# A nanobody interface on a Streptomyces DUF1877 protein

The binder covered a surface of the target, a DUF1877 family protein from Streptomyces, where the two ends of the chain came together. Strands there presented a tryptophan and several aliphatic side chains, bordered by charged residues and a short acidic stretch running from a helix into a loop.

Target sequence: MSLLVEVFVREPDGKRRILDVPDGVYQSGGFESWRTTVWGSEFVRSLGARFLPVLAEDDLYVEAEDVPGFQREVALLRSRLDEFAHGTHRPRTVEEHRHQIDTRLRIIEESSRKALEIGGGVLIW

Starting nanobody (VHH), 118 residues: EVQLVESGGGLVQPGRSLTLSCAASGFTIDDQKMGWYRQAPGKQRELVAAIILNNTMYADSVKGRFTISRDNAKNSIYLQMNSLRPEDTALYYCARRFRAGGRFVYVWGQGTQVTVSS

Co-folded model of the target and the binder:
């Protein structure tokens, strides 16, 4: 079972609603184990990440006002992708893992861009 | 005290349908993350379906056949199981994940048996 990356909006009554995604769109946030081994890893925490490490302990809700900060966090992780992969790759090879985390960072980045565009937020669960 | 009580299990023939219910007490399910799990004899417990807000996720083995739903007024979640197969035979649990002391803990119901047999 993998994590899902969702975009949500706040309805007039204040409740969140997840936007529908077209069939076939890949929404993976990685394996469930990545909550602790990747997103909650010492590498990610050492960079001062404030959003993704939440996944080690809970589902991650990024409200609309926080989306720009989340985009910066994702961009920082992408800028350090090789180091990230080296620090978190086990049990996969560094090269396999690098590809896998890059793919998920791009999915998260794309979802964040959509959220910003519509004034919504991001949920990873 | 938080409790989850499953019901609706039974013995059915292959190809038939069942609806499982899970009634929650001691908390409001509202938009909480809730899930259905199952455990066949000699197997590990596995996630079947989960629901958060207005969205759902399913194990590949049940996609297109099972539907999870929530009724906030009845403080309940449901699992509609269509086109049942012998391999769906298991003890079915509903569960809610709580965060306690920086870790996840699960509250489980006692389960409801589903047996699919000719």
């Amino acid at each position: 079972m993998s994590l899902l990356v969702e975009v949500f909006v706040r309805e007039p009554d204040g409740k969140r609603r997840i936007l529908d995604v077209p069939d076939g769109v890949y929404q993976s946030g990685g394996f469930e184990s990545w909550r602790t081994t990747v997103w909650g890893s010492e590498f990610v925490r050492s960079l001062g990440a404030r959003f993704l490490p939440v996944l080690a302990e809970d589902d991650l809700y990024v409200e609309a006002e926080d989306v720009p900060g989340f985009q910066r966090e994702v961009a920082l992780l992408r800028s350090r992708l090789d180091e990230f992969a080296h620090g978190t790759h086990r049990p996969r090879t560094v090269e396999e893992h690098r590809h896998q985390i890059d793919t998920r960072l791009r999915i998260i980045e794309e979802s964040s861009r959509k959220a910003l565009e519509i004034g919504g937020g991001v949920l990873i669960w | 005290e938080v409790q989850l009580v499953e019901s609706g299990g039974g013995l059915v023939q292959p190809g038939r349908s069942l609806t499982l219910s899970c009634a929650a007490s001691g908390f409001t399910i509202d938009d909480q993350k809730m899930g259905w799990y199952r455990q066949a004899p000699g197997k590990q417990r596995e996630l079947v379906a989960a629901i958060i807000l207005n969205n759902t996720m399913y194990a590949d083995s049940v996609k297109g056949r099972f539907t999870i739903s929530r009724d906030n007024a009845k403080n309940s979640i449901y699992l509609q199981m269509n086109s049942l197969r012998p391999e769906d035979t298991a003890l079915y649990y509903c569960a809610r994940r709580f965060r306690a002391g920086g870790r996840f803990v699960y509250v489980w119901g006692q389960g409801t048996q589903v047996t699919v047999s000719s």

Residues are numbered sequentially along each chain, not by an antibody scheme. All structures and binding effects were computed, and none was tested experimentally.

## Around the target's terminal tryptophan

Round 1 made p.Lys33Val in CDR1. The lysine had formed a salt bridge with target Asp59 and rested on Trp125, while lying near the like charge of Arg35. The variant's affinity was estimated to be lower than that of the running best, the starting design. It could not be placed reliably on the target. Valine gave up the salt bridge and was perhaps too short to compensate by packing.

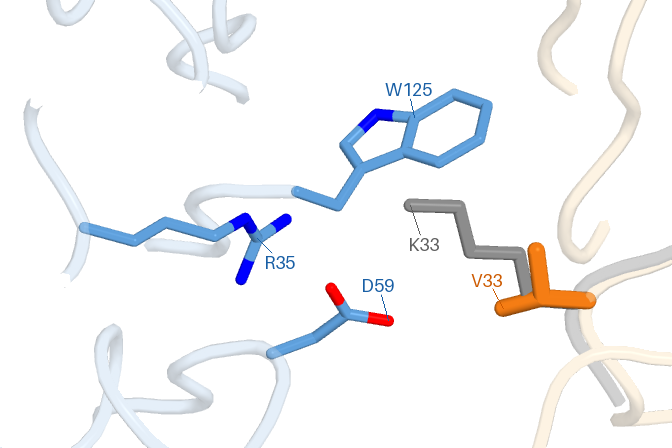
The p.Lys33Val site, with the old side chain in gray, the new one in orange, and target Arg35, Asp59 and Trp125 in blue. The close-ups each come from a single predicted structure, whose polar contacts are dashed; the description keeps to bonds found in a majority of the models.

Round 2 made p.Met57Gln in CDR2, where methionine had lain against target Met1, Leu4 and Trp125. Were the binder to take on this edit, the predicted result would be an improvement in binding, and the variant became the running best. Glutamine kept those contacts and added a hydrogen bond to the backbone of Trp125. Its similar length probably preserved the fit, while its amide supplied a polar partner that methionine could not.

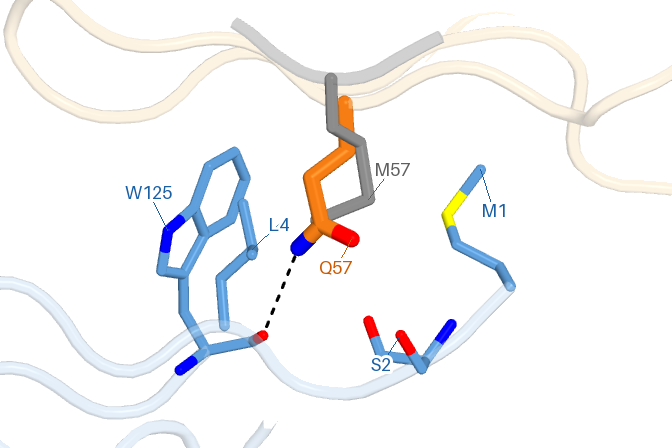
The p.Met57Gln edit beside target Met1, Ser2, Leu4 and Trp125.

Round 3 made p.Ile51Tyr at a CDR2 residue that had only grazed target Trp125. Against the running best, the variant lost on predicted affinity and was dropped. Tyrosine also made little contact with Trp125. Elsewhere, binder Gln57 gained a hydrogen bond to the backbone of target Ser2, and binder Ile52 lost contact with target Leu123. The effect was probably indirect, with the larger ring shifting CDR2.

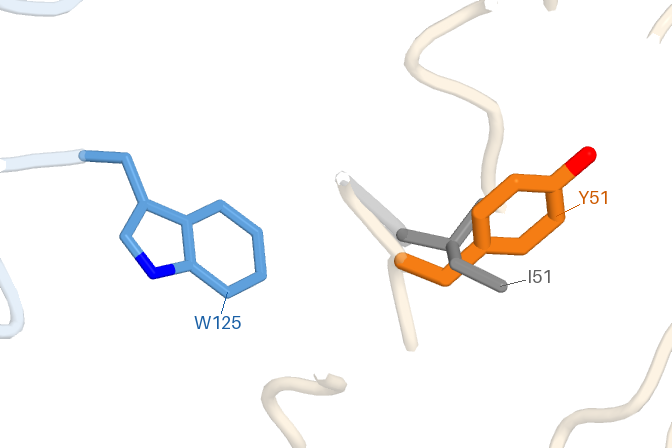
The p.Ile51Tyr edit with target Trp125.

## The acidic stretch and the strand face

Round 4 made p.Arg99Trp in CDR3. The arginine had packed against target Glu57 and formed a salt bridge with it. The variant was predicted to bind far less avidly than the running best and was set aside. No dependable binding arrangement emerged. A bulky, rigid indole may have been hard to accommodate beside the acidic stretch.

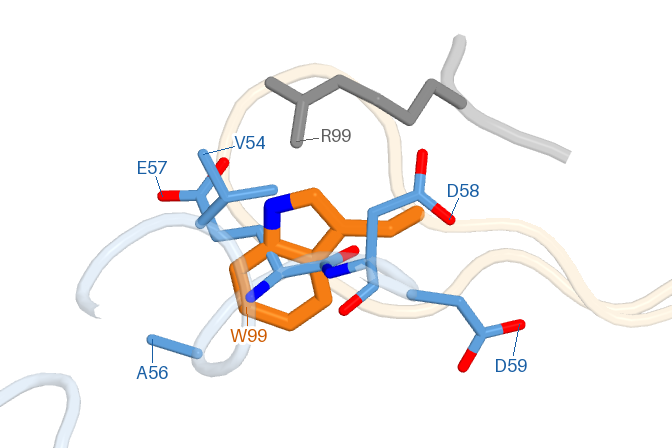
The p.Arg99Trp variant laid onto the earlier design's pose, near target Glu57, Asp58 and Asp59.

Round 5 made p.Ile52Leu in CDR2, where isoleucine had touched target Leu123 and Trp125. The prediction was affinity parity, so the running best stood. Leucine retained Trp125 but not Leu123, while binder Arg99 lost its salt bridge to target Glu57 and came against Asp58. An aliphatic side chain of the same size seemed sufficient to cover the tryptophan.

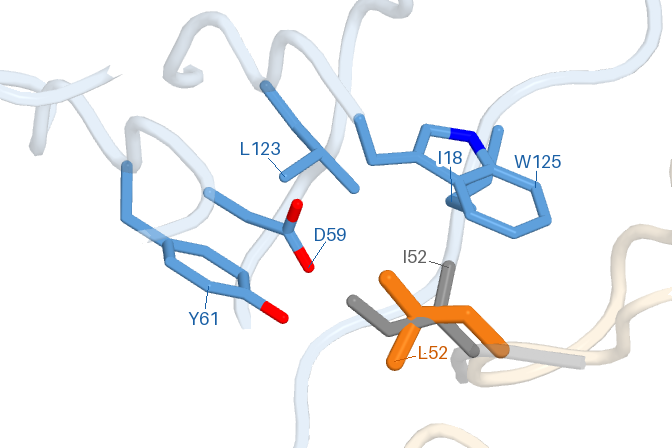
The p.Ile52Leu edit among target Ile18, Tyr61, Leu123 and Trp125.

Round 6 made p.Leu53Lys in CDR2. The leucine had sat against target strand residues Arg16 and Ile18. Applied to this binder, the edit was predicted to be detrimental to binding, and it was not kept. The binder adopted a different pose, in which lysine touched target Ile18, hydrogen-bonded to its backbone and formed a salt bridge with Asp20. A positive charge may have been unwelcome near Arg16, and the new polar contacts apparently did not repay the loss of the original fit.

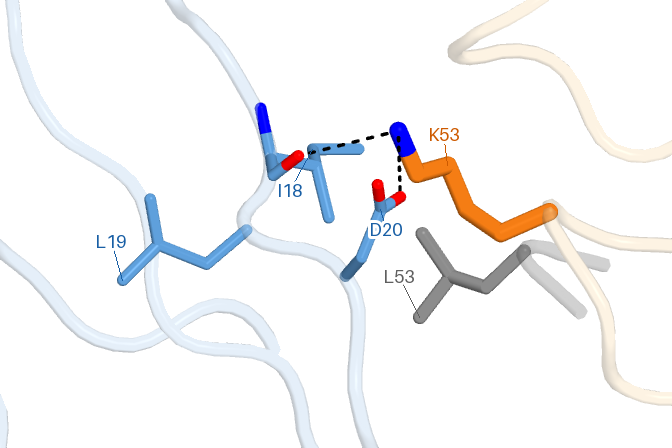
The p.Leu53Lys edit near target Ile18, Leu19 and Asp20, with the old binder laid onto the new pose.

Round 7 made p.Ala50Phe in CDR2, replacing a methyl group that had just brushed target Trp125. Were the binder to carry this edit, a large loss of binding would be expected, so alanine stayed. The modeled complex had no well-defined orientation. Alanine's light contact need not have meant spare room, and a phenyl ring probably crowded the space that received the tryptophan.

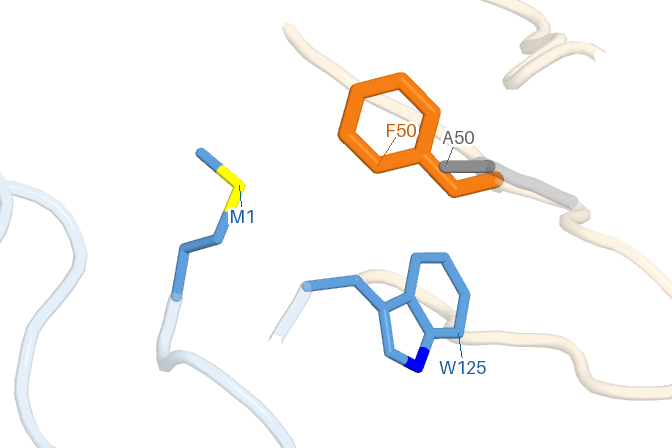
The p.Ala50Phe edit with target Met1 and Trp125.

Round 8 made p.Leu53Gln, again replacing the leucine that met target Arg16 and Ile18. Against the running best, the variant lost heavily on predicted affinity and was discarded. Its position on the target remained uncertain. Since neutral glutamine fared badly as well as lysine, charge alone could not explain both results. The site more likely favored a hydrophobic side chain against Ile18 and the aliphatic stem of Arg16.

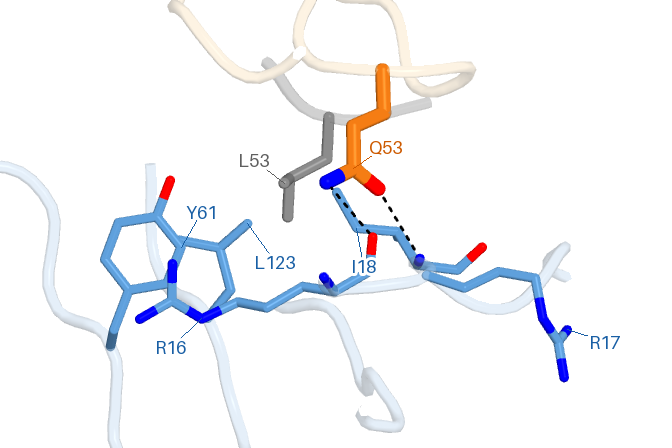
The p.Leu53Gln edit near target Arg16, Arg17, Ile18, Tyr61 and Leu123.

## CDR3 and the neighboring hydrophobic patch

Round 9 made p.Phe104Arg in CDR3, where the ring had rested on target Glu57 and Asp58. The variant was expected to bind about as well as the running best, which was retained. Arginine still touched Glu57 but lay near the positive charge of target Arg35. Binder Arg97 was relieved of its own closeness to Arg35 and gained contact with Asp58, while binder Arg99 stopped packing against Glu57. These shifts may have roughly canceled.

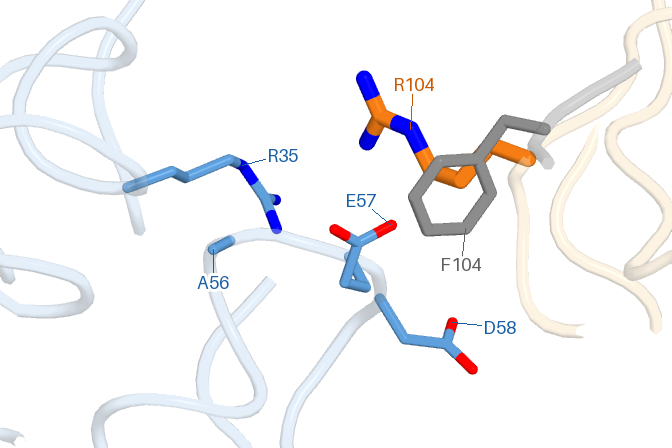
The p.Phe104Arg edit beside target Arg35, Glu57 and Asp58.

Round 10 made p.Ile52Tyr, replacing the CDR2 isoleucine that lay on target Leu123 and Trp125. The edit led to a large predicted affinity loss and was not carried forward. No credible bound arrangement was obtained. Given that leucine had been tolerated, tyrosine was probably too large or too polar for this position.

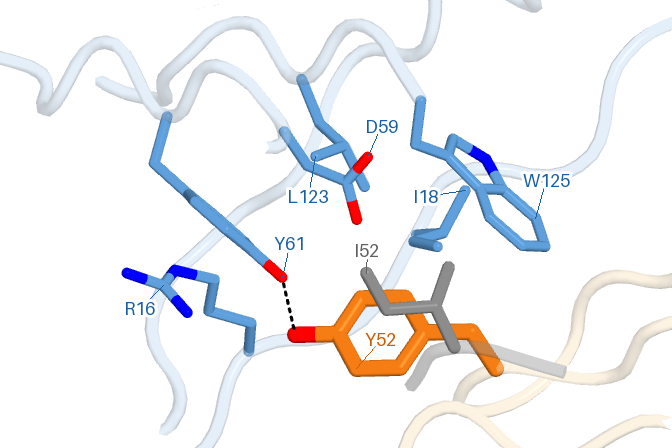
The p.Ile52Tyr edit among target Ile18, Asp59, Tyr61, Leu123 and Trp125.

Round 11 made p.Arg99Asn, removing the arginine that had touched and paired with target Glu57. Applied to this binder, the edit was predicted to be neutral for binding, and the running best was unchanged. Asparagine hydrogen-bonded to the backbone of Glu57 and packed against both Glu57 and Asp58. The salt bridge thus appeared replaceable, which suggested that tryptophan had suffered from more than the missing charge.

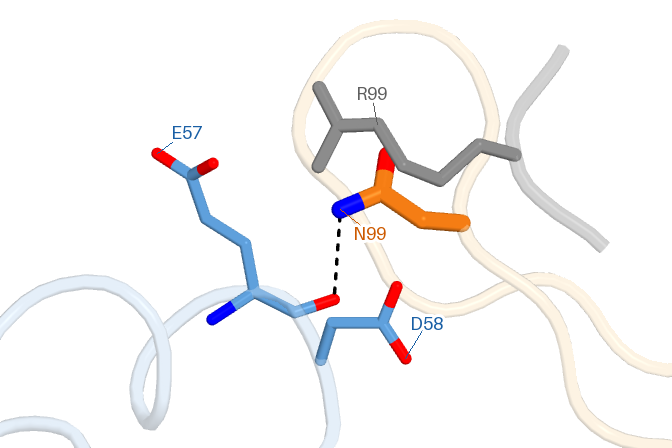
The p.Arg99Asn edit with target Glu57 and Asp58.

Round 12 made p.Phe104Tyr, adding a hydroxyl to the ring that met target Glu57 and Asp58. The variant's affinity was estimated to be lower than that of the running best, so phenylalanine remained. Tyrosine kept that packing and hydrogen-bonded to the backbones of target Glu57, Asp58 and Asp59 and to the Asp58 side chain. Binder Asp30 also gained a salt bridge with target Lys15. These contacts did not explain the loss, although stripping water from polar groups can cost more than new hydrogen bonds return.

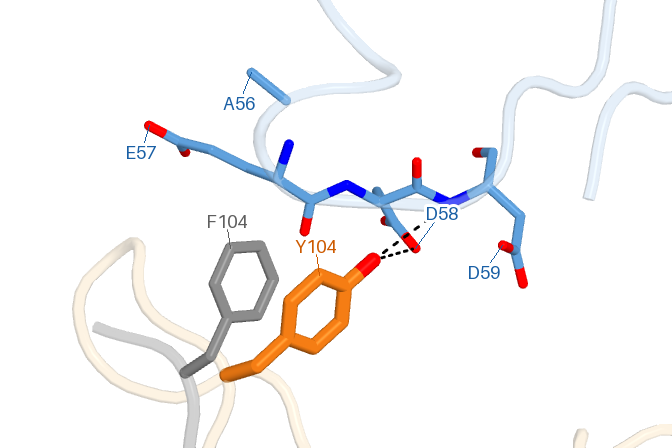
The p.Phe104Tyr edit beside target Ala56, Glu57, Asp58 and Asp59.

## The rim of the tryptophan patch

Round 13 made p.Asn55Ser in CDR2. The asparagine had hydrogen-bonded to target Glu6 and touched Ile18. With this edit, the expected result was an improvement in binding, and it joined p.Met57Gln in the running best. Serine kept both interactions and also reached Trp125. Binder Ala50 now packed against Trp125 too, while binder Ile52 and Asn54 lost contact with target Leu123 and Arg17, respectively. The smaller side chain probably let CDR2 settle closer to the tryptophan.

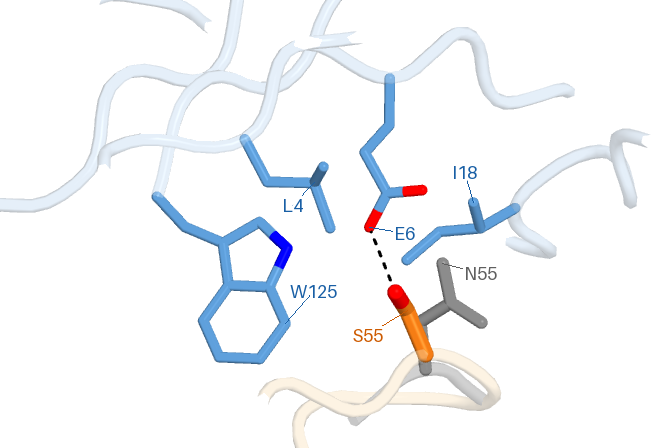
The p.Asn55Ser edit among target Leu4, Glu6, Ile18 and Trp125.

Round 14 made p.Lys33Tyr, replacing the CDR1 lysine that paired with target Asp59, touched Trp125 and lay close to Arg35. Against the running best, the variant won on predicted affinity and took its place. Tyrosine packed against Trp125, with neither the salt bridge nor the repulsion. Binder Ser55 gained packing with target Glu6 and a hydrogen bond to Trp125, and binder Phe104 came against target Arg35. Valine had also removed the charge, albeit in an earlier background, so the advantage probably depended on the reach and broad surface of the ring.

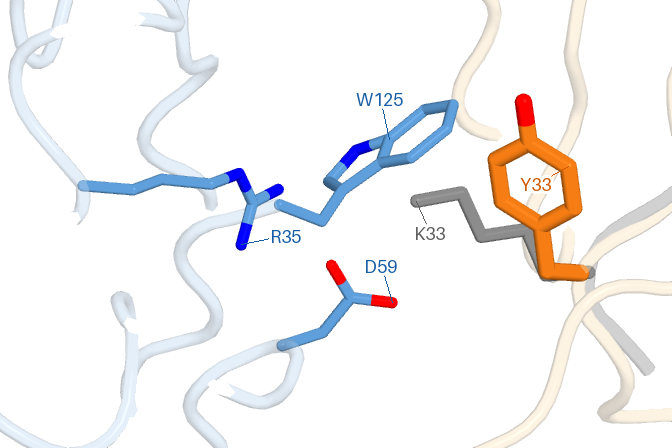
The p.Lys33Tyr edit with target Arg35, Asp59 and Trp125.

Round 15 made p.Ser55Trp. The serine had both packed against and hydrogen-bonded to target Glu6 and Trp125. The variant was predicted to bind far less avidly than the running best and was rejected. It had no reliable placement on the target. The indole probably could not fit the space or reproduce serine's hydrogen bonds.

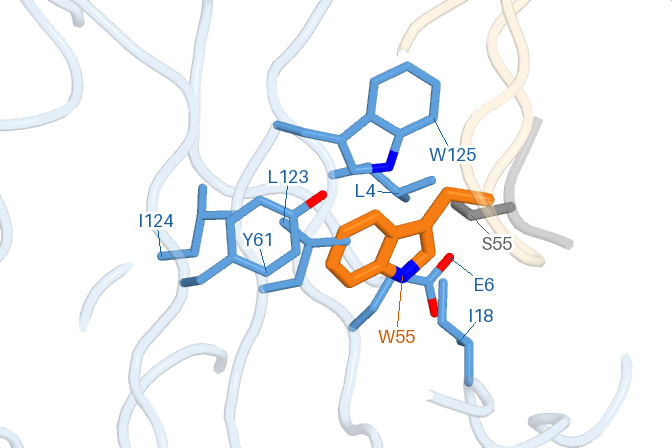
The p.Ser55Trp variant laid onto the earlier design's pose, near target Leu4, Glu6, Ile18 and Trp125.

## The whole interface

The best design of the series came from round 14 and carried p.Lys33Tyr, p.Asn55Ser and p.Met57Gln. It ranked far above the start in predicted binding, and its interface was modeled with confidence.

Final sequence: EVQLVESGGGLVQPGRSLTLSCAASGFTIDDQYMGWYRQAPGKQRELVAAIILNSTQYADSVKGRFTISRDNAKNSIYLQMNSLRPEDTALYYCARRFRAGGRFVYVWGQGTQVTVSS

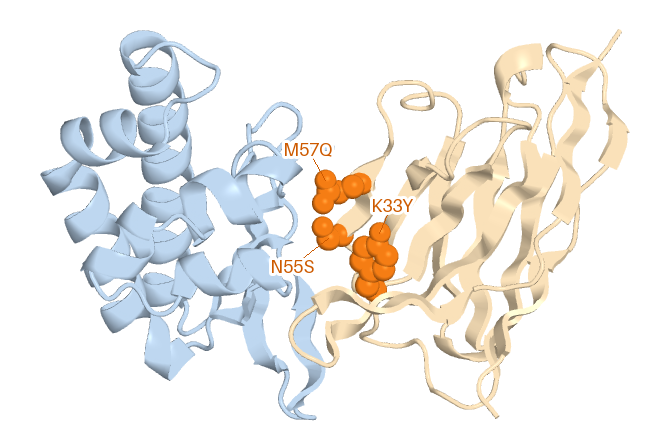
The final complex, with the target in pale blue, the binder in pale orange and the side chains that differ from the start as orange spheres.

The predictions favored a binder that fitted closely around target Trp125, using positions 33, 50, 52, 55 and 57. They preferred an aromatic tyrosine at 33, a small alanine at 50 and a medium aliphatic residue at 52. At 55 they favored a small polar side chain that could hydrogen-bond to target Glu6, and at 57 a glutamine that combined packing with a backbone hydrogen bond. Hydrophobic binder Leu53 suited target Arg16 and Ile18. Along the acidic stretch, the binder could carry arginine or asparagine at 99 and phenylalanine or arginine at 104.

The predictions disfavored the aromatic residues tried at binder positions 50, 51, 52, 55 and 99, as well as polar replacements at 53, valine at 33 and tyrosine at 104. Added salt bridges or hydrogen bonds did not guarantee a predicted gain, and every favored edit placed its side chain directly against target Trp125.